The target is ribosome maturation factor RimM from Dictyoglomus.

Target sequence: MVRIAKLGEPFGIKGGIKIWPFFDLIGTLKKGQKIYLSWGDTLLVRRELSLENIREHNKGYVIYFSEILTRDEAEKIRGNWLLIEEEDLPKLPEGQYYTYQIMGLSVYEESGEYLGKVKEILETGSNDVYIVEGEEEDIYIPAIKDVIVEINLEEGKIVIRKMKEY

Starting binder sequence: QPFYEYGTTEGLSPQEQLYRLIYRYAPEKADELAAKADRASEEEDDAILEEMVEAGREALEAAGLGPAWPYFYRSLQ

All structures and binding effects described here, however plausible, are computed predictions rather than measurements.

The first variant swaps E10->Q, L12->F and E16->L in the binder. Loop residue E10 grazes target D24 and G125, nearby L12 rests on target P21, and E16 in helix 1 lies against target W20 and P21. If these swaps are introduced, binding is predicted to stay about the same. F12 adds target F23, D24 and Y61, and L16 also reaches Y61, but binder D38 loses its hydrogen bond to target W20, perhaps offsetting the gains. The starting design remains the current lead.

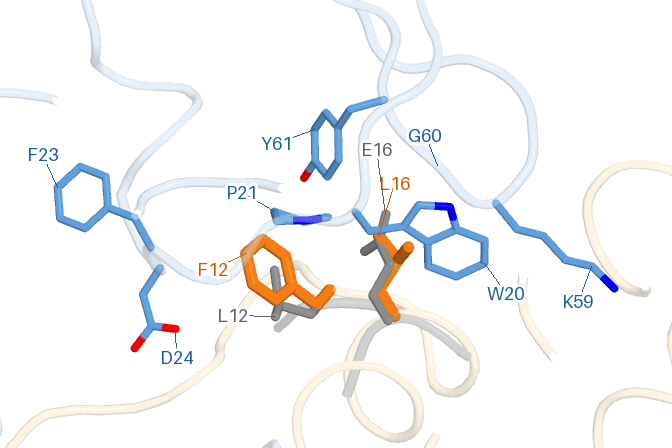
E16->L and L12->F near target W20, P21, F23 and Y61, with old side chains gray, new ones orange and target residues blue. In every panel, a dashed line is a polar contact in that particular model; the text counts only contacts that most of the models share.

Next, E5->F changes a loop residue that brushes target Q96, and Q15->F a helix 1 residue against target W20. This variant shows essentially no change in computed affinity and is set aside. F5 only skims target Q96 and Y97, and F15 keeps the same partner, so the rings apparently bury little extra surface.

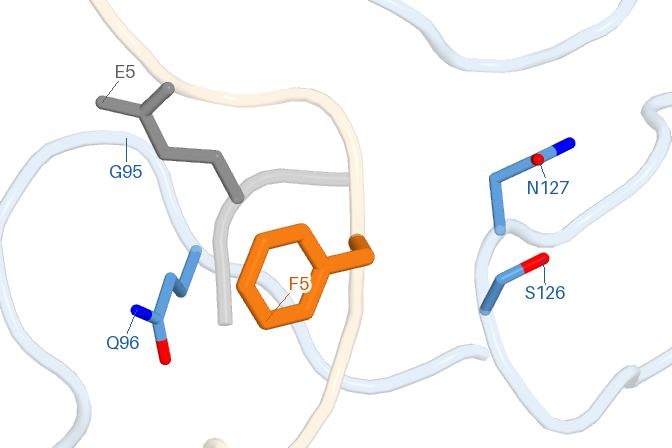
E5->F near target G95, Q96, S126 and N127.

T8->S alters a loop residue with no stable contact, while Y23->E removes a helix 1 ring lying against target K6, F22 and W81. Once both are made, the modelled interaction is undermined. E23 forms a salt bridge with target K6 and S8 hydrogen-bonds to target D128, but a carboxylate is probably a poor replacement for tyrosine beside two aromatic rings.

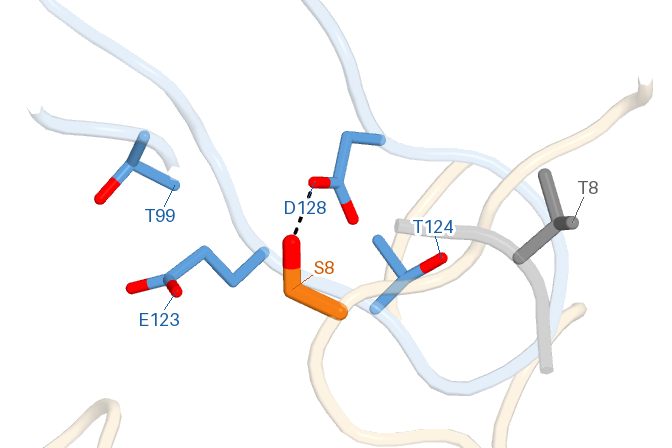
T8->S near target E123, T124 and D128, with the old binder laid onto the new pose.

Y23->P replaces the same ring, and F72->A trims a helix 4 residue touching target T124. This variant should bind far less tightly than the current lead. No reliable bound arrangement emerges. Proline may disrupt helix 1, and both swaps remove aromatic surface.

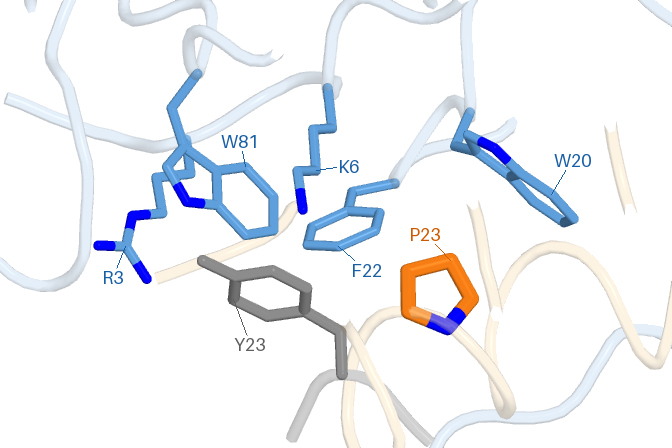
Y23->P near target K6, F22 and W81.

E5->P, at the loop position near target Q96, comes with R24->K in helix 1, where arginine pairs with target E120 and hydrogen-bonds to the backbone of target I121. If these are introduced, binding is predicted to improve, and the variant becomes the current lead. K24 keeps both interactions and P5 hardly meets the target, so contacts do not explain the gain. Proline may stiffen the loop.

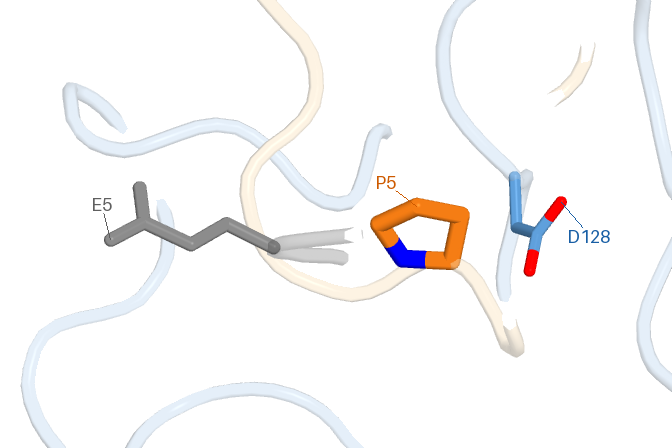
E5->P and target D128, with the old binder laid onto the new pose.

P2->D and T9->V alter loop residues, the first without a stable contact and the second grazing target G125, while E16->M changes the side chain on target W20 and P21. Computed affinity is about unchanged, so the current lead stands. M16 extends to target Y61, but the pose shifts and binder D45 loses a salt bridge to target K59, possibly an even trade.

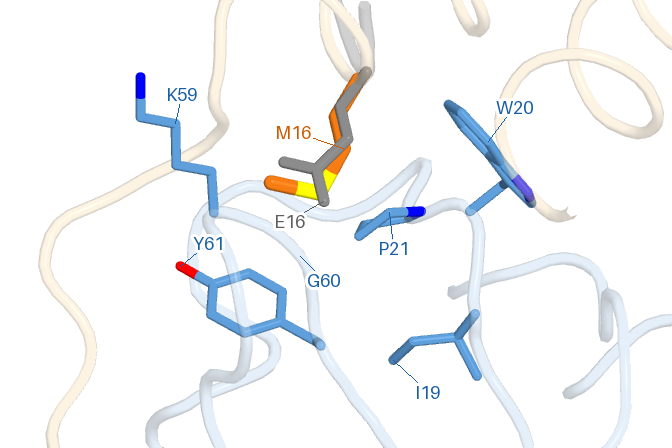
E16->M near target W20, P21 and Y61.

K24->E reverses the charge paired with target E120, and A34->F enlarges a helix 2 residue resting on target W20. Once they are made, the predicted interaction is severely undermined. F34 adds target K6 in a shifted pose, while E24 sits close to target E120. Repulsion between these carboxylates is a likely cause, though the bulky ring may contribute.

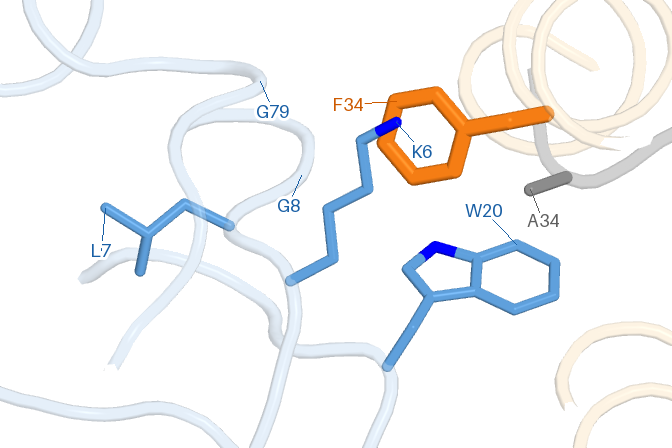
A34->F near target K6, G8 and W20.

Q17->Y, R20->K and K24->R all lie in helix 1. Q17 hydrogen-bonds to the backbone of target G125, R20 engages target F22 and bridges to target D24 and E123, and K24 pairs with target E120. The variant should bind about as well as the current lead, which is retained. Y17 spreads over target D24 and E123 to G125, while K20 loses a hydrogen bond to the target F22 backbone. Both basic positions keep their salt bridges, suggesting that charge matters more than which residue supplies it.

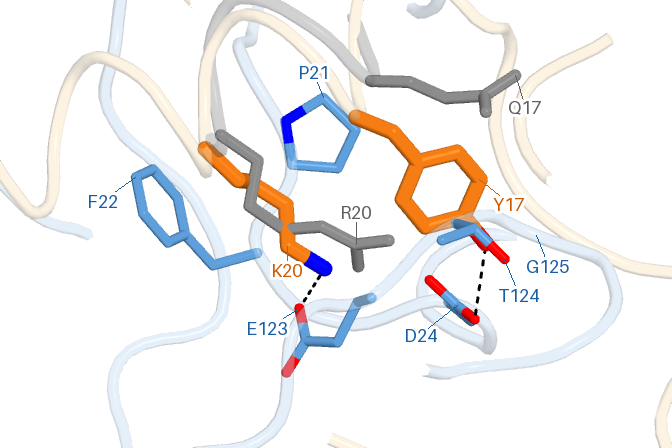
R20->K and Q17->Y near target F22, D24, E123 and G125.

Q1->I changes the binder's first residue, which has no stable contact, and P5->E restores glutamate where proline skims target Q96 and Y97. If both are introduced, binding is expected to weaken. I1 stays free and E5 merely brushes target Y98. The contacts offer no explanation, although the result fits a conformational benefit from P5.

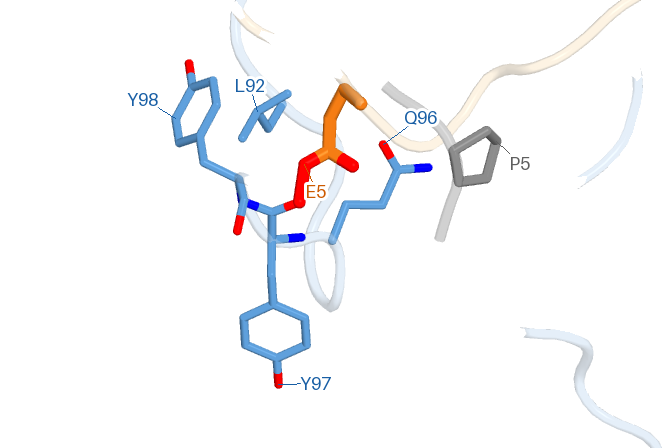
P5->E near target Q96, Y97 and Y98, with the old binder laid onto the new pose.

P2->D, in the free end of the loop, now accompanies Y19->H in helix 1, where tyrosine lies against target W20 and F22. The variant shows a gain in computed affinity and becomes the current lead. The pose shifts, yet H19 keeps the same partners and D2 finds none. The smaller ring may seat better, but neither swap is tested alone.

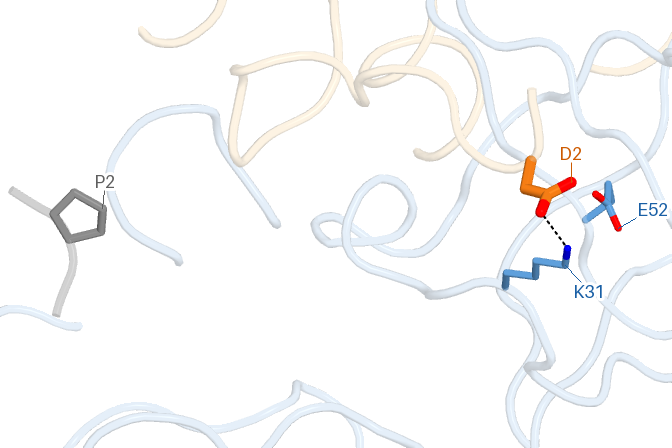
P2->D and target K31 and E52, with the old binder laid onto the new pose.

R20->F removes the charge that bridges target D24 and E123, and Y23->D removes the ring on target K6, F22 and W81. Once these are made, the modelled interaction is greatly weakened. In a shifted pose, F20 touches target W20 and E123, and D23 scarcely reaches target K6. Lost salt bridges and lost aromatic packing probably both count.

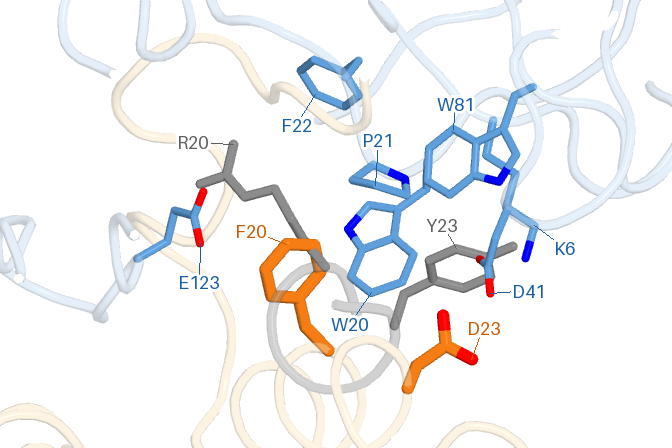
R20->F and Y23->D near target K6, F22, W81 and E123.

A40->T changes a loop residue whose backbone hydrogen-bonds to target K59, and A68->G removes a helix 4 methyl group resting on target Y140. This variant should bind less tightly than the current lead. The pose shifts, T40 has no stable contact, and G68 only grazes target L122 and Y140. Glycine may also loosen the helix.

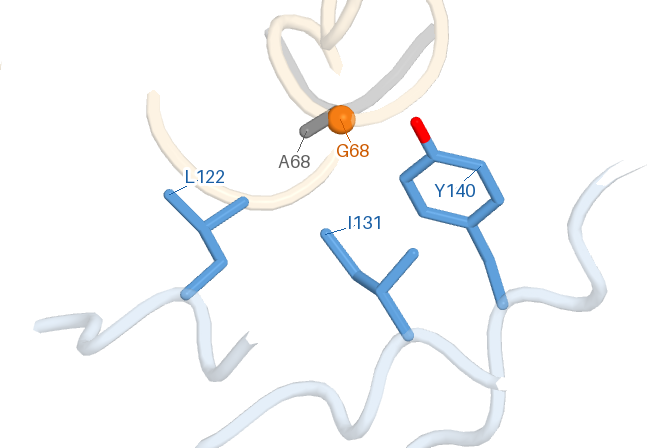
A68->G near target L122, I131 and Y140.

In helix 4, L65->T and F72->Y replace side chains that now contact target I131 and L122, respectively. If they are introduced, binding is predicted to weaken sharply. No dependable pose is found, but both swaps add hydroxyl groups that this nonpolar patch may accommodate poorly.

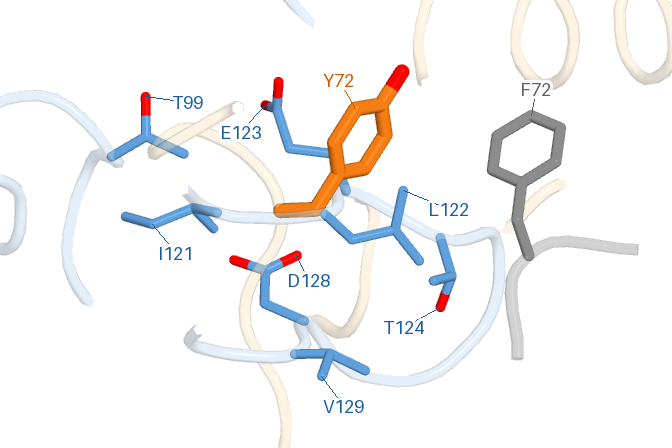
F72->Y near target L122, T124 and V129, with the variant laid onto the earlier design's pose.

P5->F and Y6->V change loop residues with no stable contact in the current lead, and A34->G removes the methyl group on target W20. The computed result is a large loss in affinity. The binder shifts, with F5 meeting target F22, V6 meeting target Y98, and G34 nearly leaving target W20. Greater flexibility in the loop and helix 2 may outweigh the new contacts.

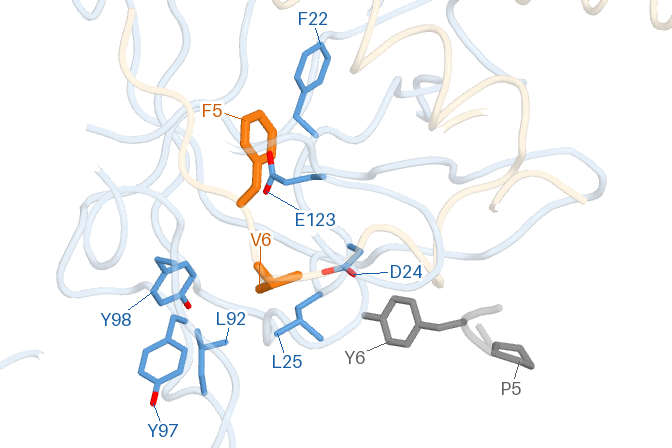
Y6->V and P5->F near target F22 and Y98, with the old binder laid onto the new pose.

D2->T and F3->E affect two more loop residues without lasting contacts. Once both are made, the predicted interaction is strongly undermined. The pose shifts and the E3 backbone hydrogen-bonds to that of target R3, which does not account for the loss.

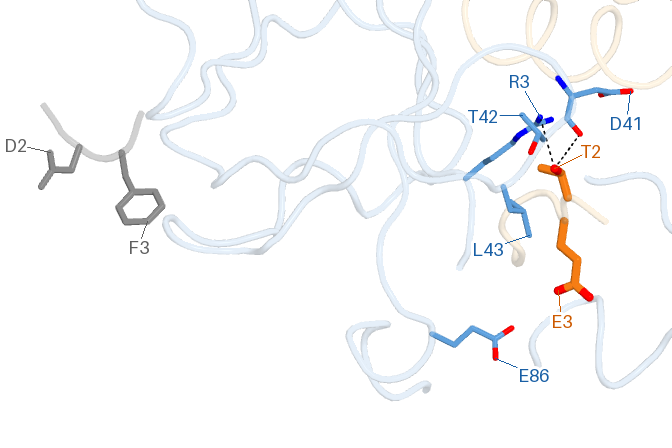
D2->T and F3->E near target R3, D41 and L43, with the old binder laid onto the new pose.

T9->V and S13->T in the loop join E16->M in helix 1. T9 now brushes target Y61, S13 has no stable partner, and E16 lies on target W20 and P21. The variant should bind more tightly than the current lead, and replaces it. M16 adds target G60 and Y61, T13 grazes target K59, V9 is free, and binder L60 gains target L122. Methionine plausibly suits this largely nonpolar patch, but earlier variants with M16 or L16 brought no gain, so any benefit may depend on T13 or H19.

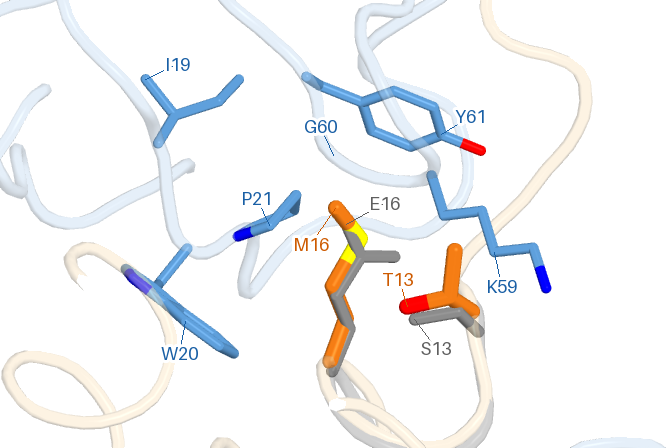
E16->M and S13->T near target W20, P21, K59, G60 and Y61.

A37->V enlarges a helix 2 residue on target W20, and P67->Y a helix 4 residue on target Y140. If these are introduced, binding is expected to weaken. Y67 hydrogen-bonds to target D138 and Y140, but the pose shifts, and binder D38 loses its packing against target W20 and approaches the like charge of target E9. Valine may crowd helix 2 out of position.

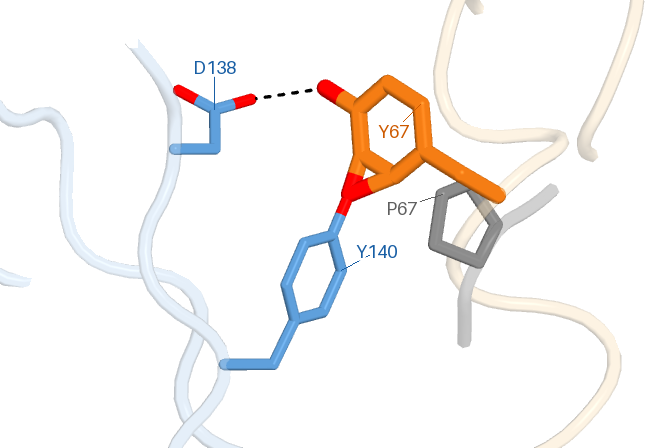
P67->Y near target D138 and Y140.

The best design overall carries P2->D, E5->P, T9->V, S13->T, E16->M, Y19->H and R24->K. It is predicted to bind far better than the start, with a confidently modelled interface.

Final binder sequence: QDFYPYGTVEGLTPQMQLHRLIYKYAPEKADELAAKADRASEEEDDAILEEMVEAGREALEAAGLGPAWPYFYRSLQ

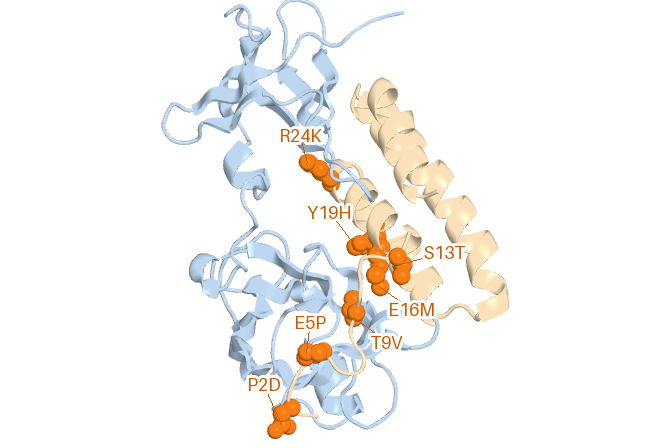
The final complex, with the target pale blue, the binder pale orange and side chains that differ from the start shown as orange spheres.

The predictions favor a binder whose helix 1 covers the rings of target W20, P21, F22, Y61 and W81, here with flexible, nonpolar M16 and aromatic H19 and Y23. They also favor arginine or lysine at binder position 20, facing target D24 and E123, and at position 24, facing target E120. Small alanines at binder positions 34 and 37 appear to suit target W20, while nonpolar L65, P67, A68 and F72 cover target I131, Y140 and L122. Proline at binder position 5 accompanies better predicted binding despite little contact.

Because the swaps come in groups, individual effects remain inferences. The predictions disfavor acids at binder positions 23 and 24, proline at 23, loss of charge at 20, glycine or added bulk at the contacting alanines, and more polar side chains on the binding face of helix 4. Extra contacts alone do not reliably improve predicted binding.